The target was the ribosome-associated heat shock protein Hsp15 from Alphaproteobacteria. The site combined a helical face of small polar and hydrophobic side chains with neighbouring loops rich in arginine.

Target sequence: MTETQERQRIDKWLWFARMARTRSLAVALVAGGRVRLNGARVDAPGKGVKIGDVLTLNLPQGVRVARILGLPHRRGPAPEAAQCWLDLTGTAGPEDNSPGRGVDEDNADSTTLEM

The binder was a 91-residue helical miniprotein that met this site mainly through helices 3 and 4.

Starting binder sequence: HLSPEERLKRYTERMYELFKKENPELLKDFIRKMAEAERNGDEGLIDELDAELDKAIQKFVAKYGMTEKQAEEFMMKLMEKLRQAVKRALQ

Predicted starting complex, target first:
């Protein structure tokens, strides 16, 4: 059995997990230096991410922090996308570990995320 | 003179106005259909409308040779303006 953990391009993950409204915006956010992976800035849209990684997104509406819980193979409905990450934004205590249910929903609300 | 940040902001405004001038029917159609899709909770249609808009955005970005930073700022501004327009149409 291989122990190599699957990796997915960060730009695809952002779009599939509904953290970015469009594919082009996902690429632009990474290339523009608005994304950190485990505390380090990422500028290569093809950078690989894996389950357990922590992403920080510096968006106009505010900073979002998410732990990757899954690597979706498609941009599915919002409930499916929400299962792929744990919202850590602003969390300091034993707050819930619910996938995608923290302060903001992911990109399901196009009016919020197109930033 | 203008800082790099201020120059980028003015460029972004100019590109936004130019995009509206070059794509008036696309934007009008997008706003109408997106408002309807949001009203109905039609997540699939919302994604399709966003994808179609994204194609037009990519052609525009390429046409004017935008740098990555210019494209990012332009896309963010355009999407915020469209969000506001759709919100008004929902009322």
């Amino acid at each position: 059995m291989t122990e190599t953990q699957e990796r997915q391009r960060i730009d695809k993950w952002l779009w599939f997990a509904r953290m970015a409204r469009t594919r082009s915006l996902a690429v632009a956010l990474v290339a523009g230096g608005r994304v950190r992976l485990n505390g380090a800035r990422v500028d290569a849209p093809g950078k690989g991410v894996k389950i357990g990684d922590v992403l920080t997104l510096n968006l106009p509406q505010g900073v979002r922090v998410a732990r990757i819980l899954g690597l979706p193979h498609r941009r599915g409905p919002a409930p499916e996308a929400a299962q792929c990450w744990l919202d850590l934004t602003g969390t300091a205590g034993p707050e819930d570990n619910s996938p995608g249910r923290g302060v903001d929903e992911d990109n399901a609300d196009s009016t919020t995320l197109e930033m | 003179h203008l800082s790099p940040e201020e120059r980028l902001k003015r460029y972004t405004e100019r590109m936004y106005e130019l995009f509206k001038k070059e794509n008036p029917e696309l934007l009008k159609d997008f706003i109408r259909k997106m408002a309807e899709a949001e009203r109905n909770g039609d997540e699939g249609l919302i994604d399709e409308l966003d994808a179609e808009l994204d194609k037009a955005i990519q052609k525009f970005v390429a046409k004017y040779g935008m740098t990555e930073k210019q494209a990012e700022e332009f896309m963010m501004k355009l999407m915020e303006k469209l969000r506001q327009a759709v919100k008004r149409a929902l009322q």

All structures and binding outcomes here came from computation, and none was measured. Every mutation was in the binder, and each mutant was built on and compared with the current lead, meaning the best design up to that point.

## Mutant 1: positions 30, 54 and 83

The combination p.Phe30Thr + p.Asp54His + p.Arg83Ser was predicted to weaken binding greatly. In the starting binder, Asp54 on helix 3 hydrogen-bonded to target Thr22 and Ser24, while Phe30 and Arg83 only grazed the target. Losing a carboxylate suited to those two hydroxyls may have hurt, but the mutant could not be placed reliably and no mutation could be singled out.

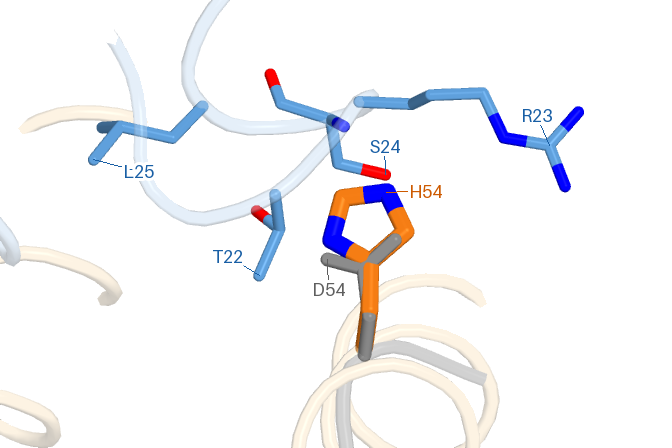
Mutation p.Asp54His overlaid on the earlier pose, with the old side chain gray, the new one orange and target Thr22, Arg23, Ser24 and Leu25 blue. Here and below, any dashes link polar atoms that lie close in one sampled model; the discussion ignores those that don't recur across predictions.

## Mutant 2: positions 54, 58 and 83

Weaker binding was predicted for p.Asp54Thr + p.Gln58Tyr + p.Arg83Ser. Binder Asp54 and Gln58, a turn apart, had both hydrogen-bonded to target Ser24. A branched threonine and a bulky tyrosine might have disrupted that arrangement, although no dependable model of the complex emerged. The starting design remained the current lead.

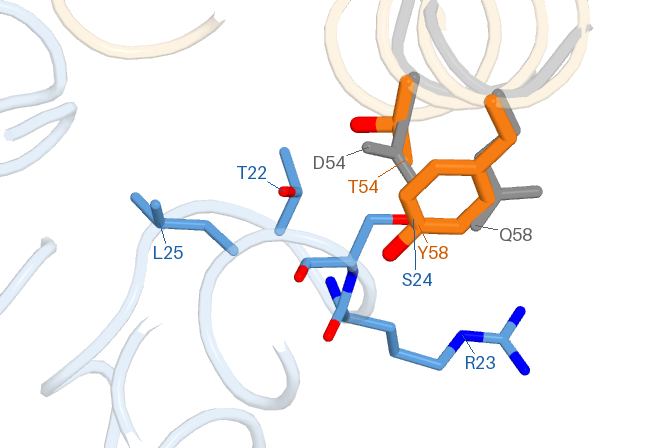
Mutations p.Asp54Thr + p.Gln58Tyr overlaid on the earlier pose, beside target Thr22 through Leu25.

## Mutant 3: position 72

On helix 4, p.Glu72Ala was predicted to strengthen binding greatly, and this mutant became the current lead. The glutamate had rested against target Ala28 and formed a salt bridge with target Arg34; alanine kept only the Ala28 contact. The binder shifted, bringing its Met75 onto target Leu25 and its Glu80 onto target Pro60, while giving up hydrogen bonds from its Asp54 to target Thr22 and its Gln58 to target Ser24. The smaller side chain probably let the helix settle better, outweighing the lost polar contacts.

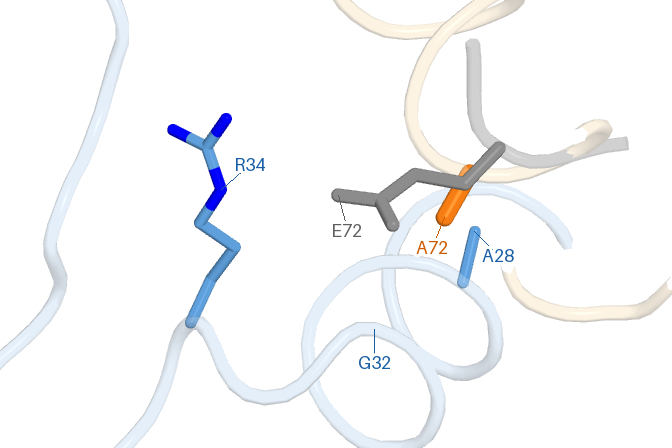
Mutation p.Glu72Ala with target Ala28, Gly32 and Arg34.

## Mutant 4: position 68

Predicted binding was essentially unchanged by p.Glu68Gln, which was not kept. The pose moved, but either side chain lay against target Ala31, suggesting that this helix 4 contact did not need a charge.

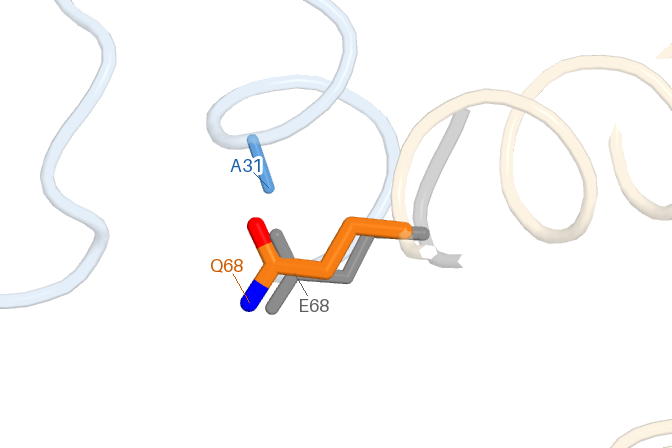
Mutation p.Glu68Gln beside target Ala31.

## Mutant 5: positions 20, 50 and 80

Together, p.Lys20Arg + p.Asp50Glu + p.Glu80Asp were predicted to weaken binding and were dropped. Binder Arg20 made no lasting contact, Asp80 still met target Pro60, and the longer Glu50 paired with target Arg75 as well as Arg21. The shifted binder gained other polar contacts, but its Glu43 lost a salt bridge to target Arg18 and its Met75 left target Leu25. Even mutations that preserved charge apparently could rearrange the interface unfavorably.

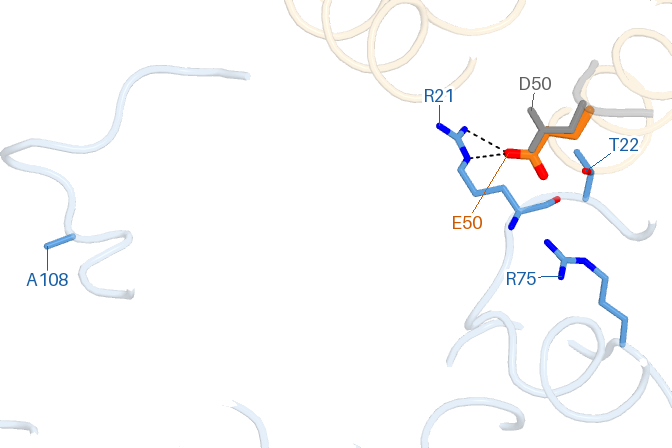
Mutation p.Asp50Glu with target Arg21, Thr22 and Arg75.

## Mutant 6: position 76

The mutation p.Met76Glu was predicted to weaken binding, so methionine stayed. From helix 4 it had nestled against target Leu29, Arg34 and Pro60, whereas glutamate offered only a salt bridge to Arg34. Binder Glu73 lost its own bridge to that arginine. The mutant seemed to sacrifice hydrophobic packing merely to exchange one ion pair for another.

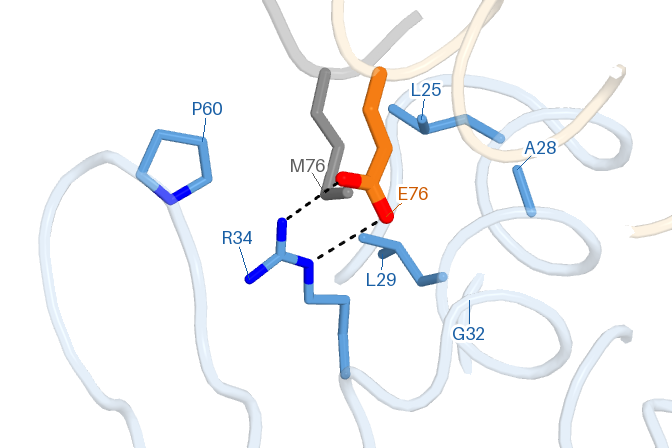
Mutation p.Met76Glu among target Leu25, Leu29, Arg34 and Pro60.

## Mutant 7: position 50

Much weaker binding was predicted for p.Asp50Tyr, which was discarded. On helix 3, the aspartate had lain against target Arg21 and formed a salt bridge with it. The mutant had no trustworthy bound arrangement, plausibly because tyrosine both removed the complementary charge and added bulk.

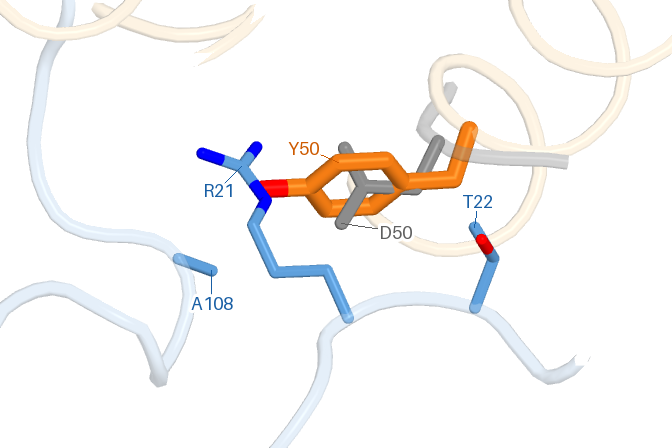
Mutation p.Asp50Tyr overlaid on the earlier pose, near target Arg21 and Thr22.

## Mutant 8: position 27

With p.Leu27Met, predicted binding stayed about level, and the current lead stood. Neither side chain at this helix 2 position touched the target consistently. A shift in pose brought binder Met79 against target Leu25 without evident benefit.

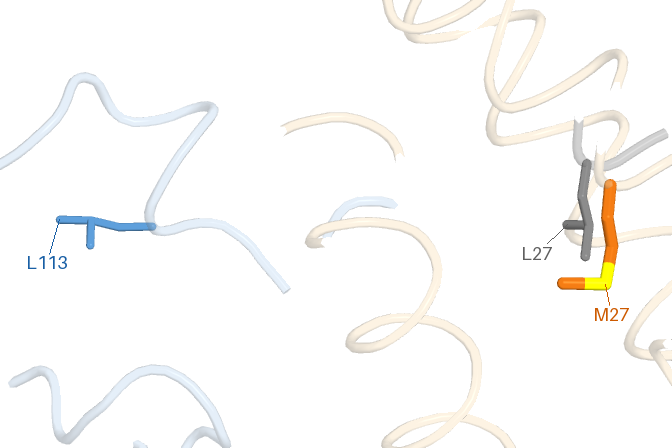
Mutation p.Leu27Met with target Leu113.

## Mutant 9: position 83

The charge reversal p.Arg83Glu was predicted to weaken binding and was set aside. On helix 4, arginine had only brushed target Thr112, and glutamate only brushed target Arg21. These faint contacts explained little, though the binder moved and its Glu80 left target Pro60, hinting at an indirect effect.

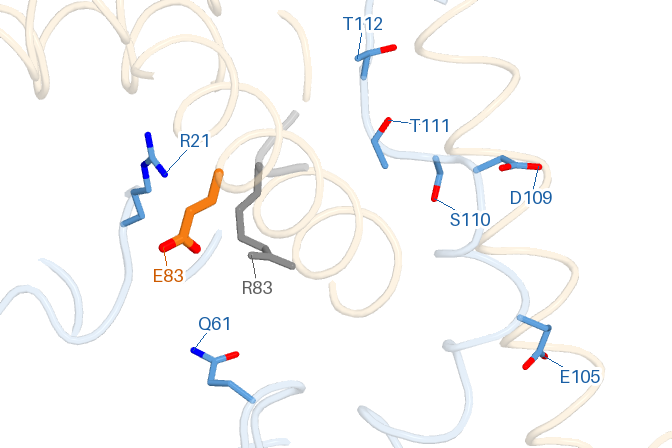
Mutation p.Arg83Glu with target residues including Arg21, Gln61 and Thr112.

## Mutant 10: positions 46, 76 and 80

Combining p.Ile46Ser + p.Met76Leu + p.Glu80Asp was predicted to strengthen binding, and all three entered the current lead. Binder Ser46 lightly touched target Arg21, where isoleucine had made no stable contact. Binder Leu76 kept target Leu29 and Arg34 but released Pro60, which binder Asp80 still met. The pose shifted, and binder Met79 reached target Leu25. Leucine may have fitted the hydrophobic patch better, but its contribution was not isolated.

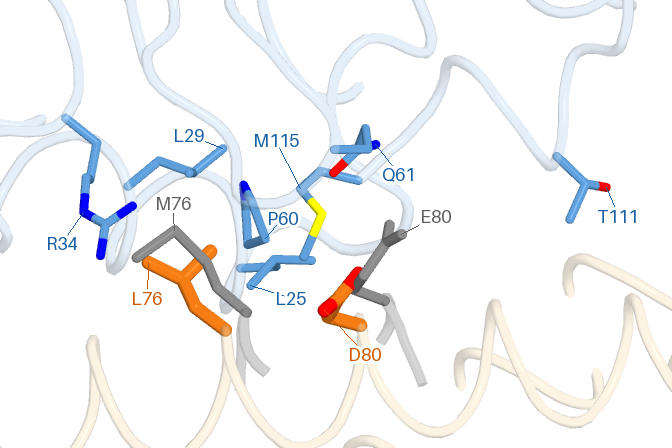
Mutations p.Met76Leu + p.Glu80Asp with target Leu25, Leu29, Arg34 and Pro60.

## Mutant 11: position 47

Introducing p.Asp47Tyr was predicted to weaken binding, so aspartate was retained. From helix 3 it had formed salt bridges with target Arg18 and Arg75. Tyrosine leaned on target Trp15 instead, and binder Glu43 lost its hold on target Ala78. Aromatic packing appeared a poor substitute for charge pairing here.

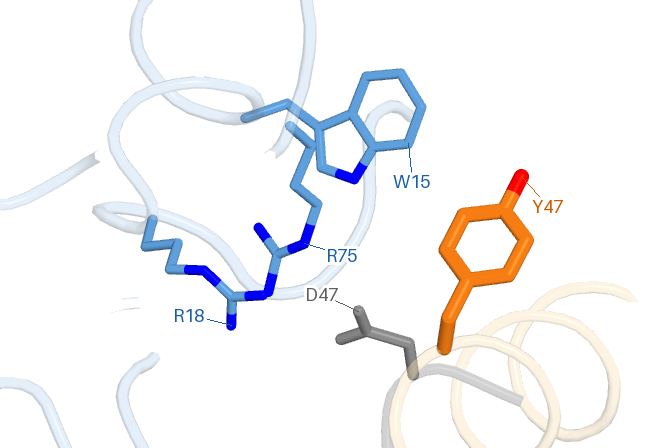
Mutation p.Asp47Tyr with target Trp15, Arg18 and Arg75.

## Mutant 12: position 58

For p.Gln58Ser the prediction was weaker binding, leaving the current lead in place. Both side chains made only marginal contact with target Ser24, and binder Asp54 even regained a hydrogen bond to target Thr22. The contacts did not account for the decline.

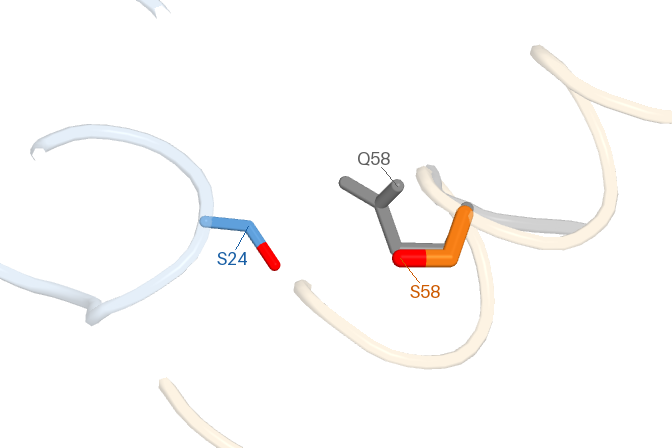
Mutation p.Gln58Ser beside target Ser24.

## Mutant 13: position 76

The mutation p.Leu76Phe made little difference to predicted binding and was not adopted. The ring kept leucine's contacts with target Leu29 and Arg34 and added Ala28. Given the earlier glutamate result, hydrophobic character seemed to matter more here than exact size.

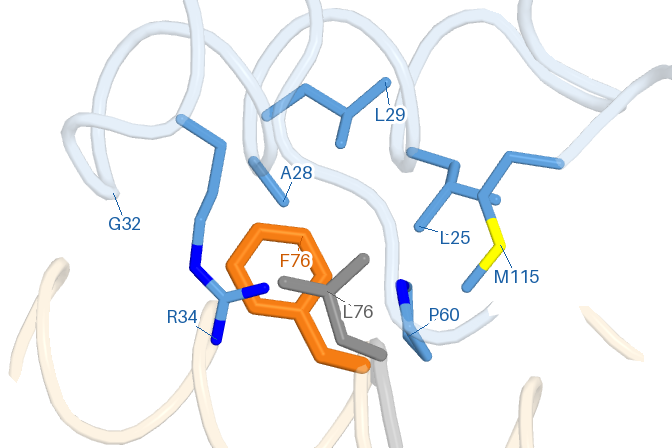
Mutation p.Leu76Phe among target Ala28, Leu29, Arg34 and Pro60.

## Mutant 14: position 54

Lengthening the acid with p.Asp54Glu was predicted to weaken binding, and aspartate stayed. It had touched target Thr22 and hydrogen-bonded to Ser24, while glutamate packed against and bonded to both. Elsewhere, binder Leu76 gained target Leu25, but binder Met75 lost target Ala28. The extra methylene may have disturbed neighbouring packing despite the richer local contacts.

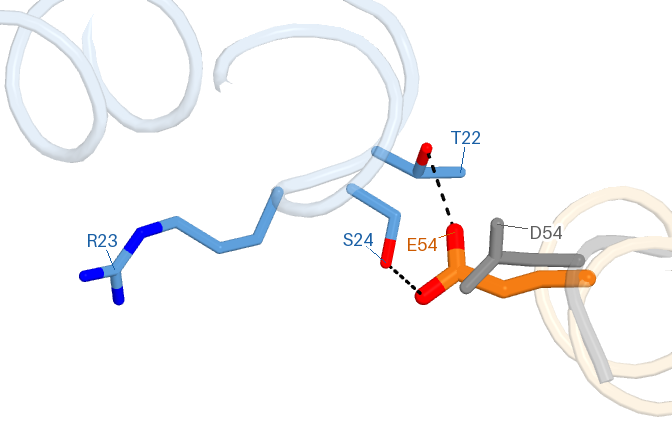
Mutation p.Asp54Glu with target Thr22, Arg23 and Ser24.

## Mutant 15: position 75

The mutation p.Met75Ile was predicted to strengthen binding and joined the current lead. Like methionine, isoleucine on helix 4 contacted target Ser24, Leu25 and Ala28. The gains lay on helix 3, where binder Glu43 and Asp50 settled against target Arg18 and Thr22, respectively, and binder Gln58 hydrogen-bonded to target Ser24. The stiffer, branched side chain perhaps seated both helices better.

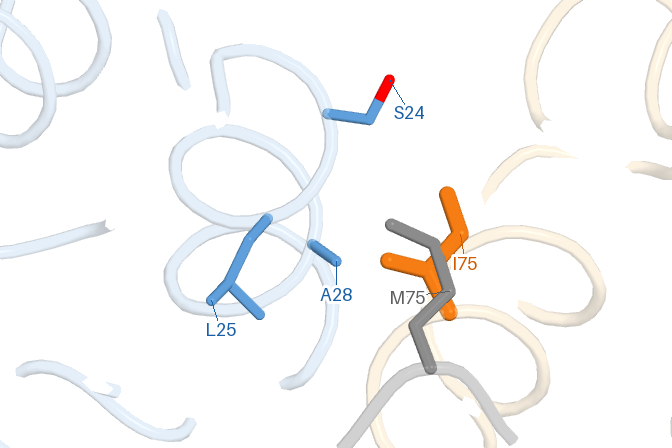
Mutation p.Met75Ile with target Ser24, Leu25 and Ala28.

## Mutant 16: position 38

No appreciable change in binding was predicted for p.Glu38Asp, which was not carried forward. The helix 2 glutamate had only skimmed target Arg21, so the shorter aspartate probably lost little by making no persistent contact.

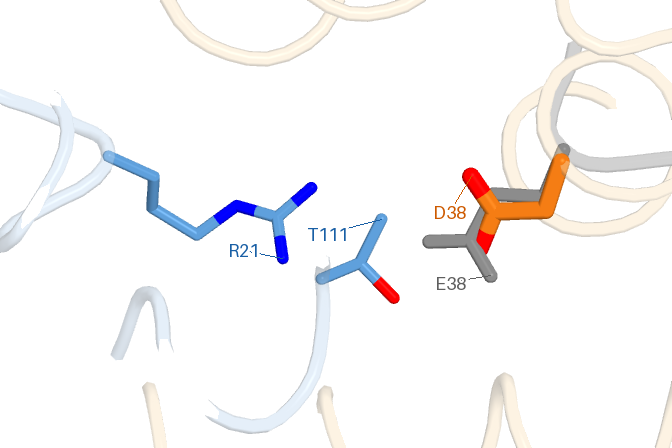
Mutation p.Glu38Asp with target Arg21 and Thr111.

## Mutant 17: position 58

Predicted binding held steady with p.Gln58His, and glutamine remained. Histidine preserved the hydrogen bond to target Ser24. Set beside the serine result, this suggested a preference for a polar side chain with enough reach.

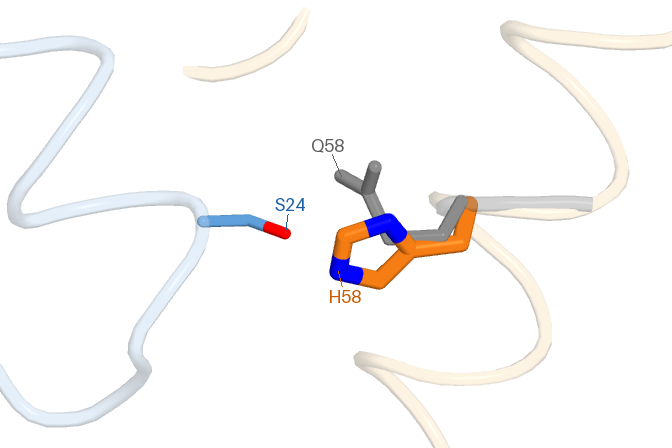
Mutation p.Gln58His beside target Ser24.

## Mutant 18: positions 43, 47 and 73

The set p.Glu43Val + p.Asp47Leu + p.Glu73Arg was predicted to weaken binding sharply and was rejected. Binder Glu43 had paired with target Arg18 and hydrogen-bonded to the target's Ala78 backbone. Binder Asp47 had bridged target Arg18 and Arg75, and binder Glu73 had paired with target Arg34. Valine and leucine scarcely reached the target, and the new arginine found no stable partner. Lost charge complementarity was the likely cause, though each mutation's share was unknown.

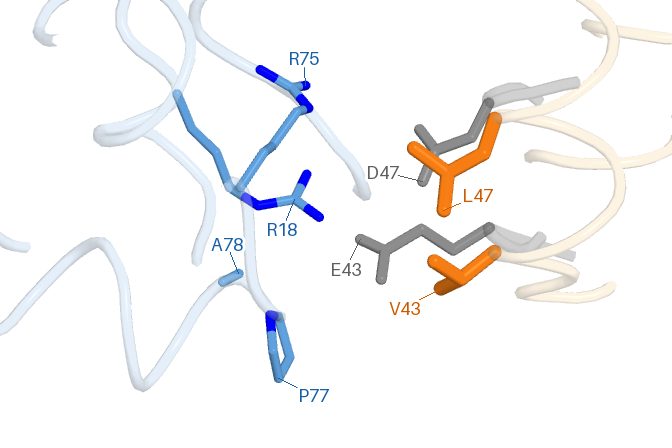
Mutations p.Glu43Val + p.Asp47Leu with target Arg18, Arg75, Pro77 and Ala78.

## Mutant 19: positions 75, 79 and 80

Binding was predicted to weaken with p.Ile75Leu + p.Met79Phe + p.Asp80Asn, so none was kept. Binder Leu75 lost isoleucine's contact with target Leu25, Phe79 added target Thr22 to methionine's partners Arg21 and Leu25, and Asn80 stayed against target Pro60. Altered packing around target Leu25 was one possible cause, but the added bulk or lost charge could also have contributed.

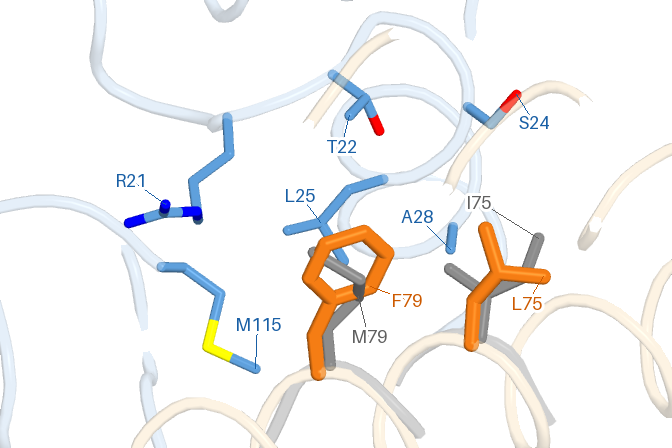
Mutations p.Ile75Leu + p.Met79Phe with target Arg21, Thr22, Ser24, Leu25 and Ala28.

## The resulting design

The best design was mutant 15, carrying p.Ile46Ser + p.Glu72Ala + p.Met75Ile + p.Met76Leu + p.Glu80Asp. It was predicted to bind far more strongly than the starting design, with a confidently modelled interface.

Final binder sequence: HLSPEERLKRYTERMYELFKKENPELLKDFIRKMAEAERNGDEGLSDELDAELDKAIQKFVAKYGMTEKQAAEFILKLMDKLRQAVKRALQ

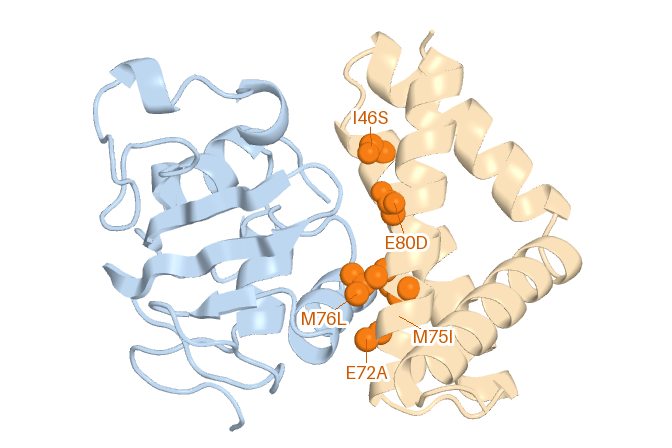
The final complex, with the target pale blue, the binder pale orange and side chains differing from the start as orange spheres.

On binder helix 3, the predictions favored a row of acids: Glu43, Asp47 and Asp50 facing target Arg18, Arg75 and Arg21. Further along, they favored the short Asp54 at target Thr22 and Ser24, and glutamine or histidine at binder position 58.

On helix 4, they favored a close hydrophobic fit over target Leu25, Ala28 and Leu29, supplied by a small alanine at binder position 72, isoleucine at 75, leucine or phenylalanine at 76, and the retained Met79. Beside this patch, binder Glu73 paired with target Arg34.

The predictions argued against replacing the helix 3 acids with aromatic or aliphatic residues, lengthening binder Asp54, shortening Gln58 to serine, or placing glutamate at binder position 72, 76 or 83. An added salt bridge or hydrogen bond did not ensure stronger predicted binding, which seemed to depend more on how both helices sat together on the target.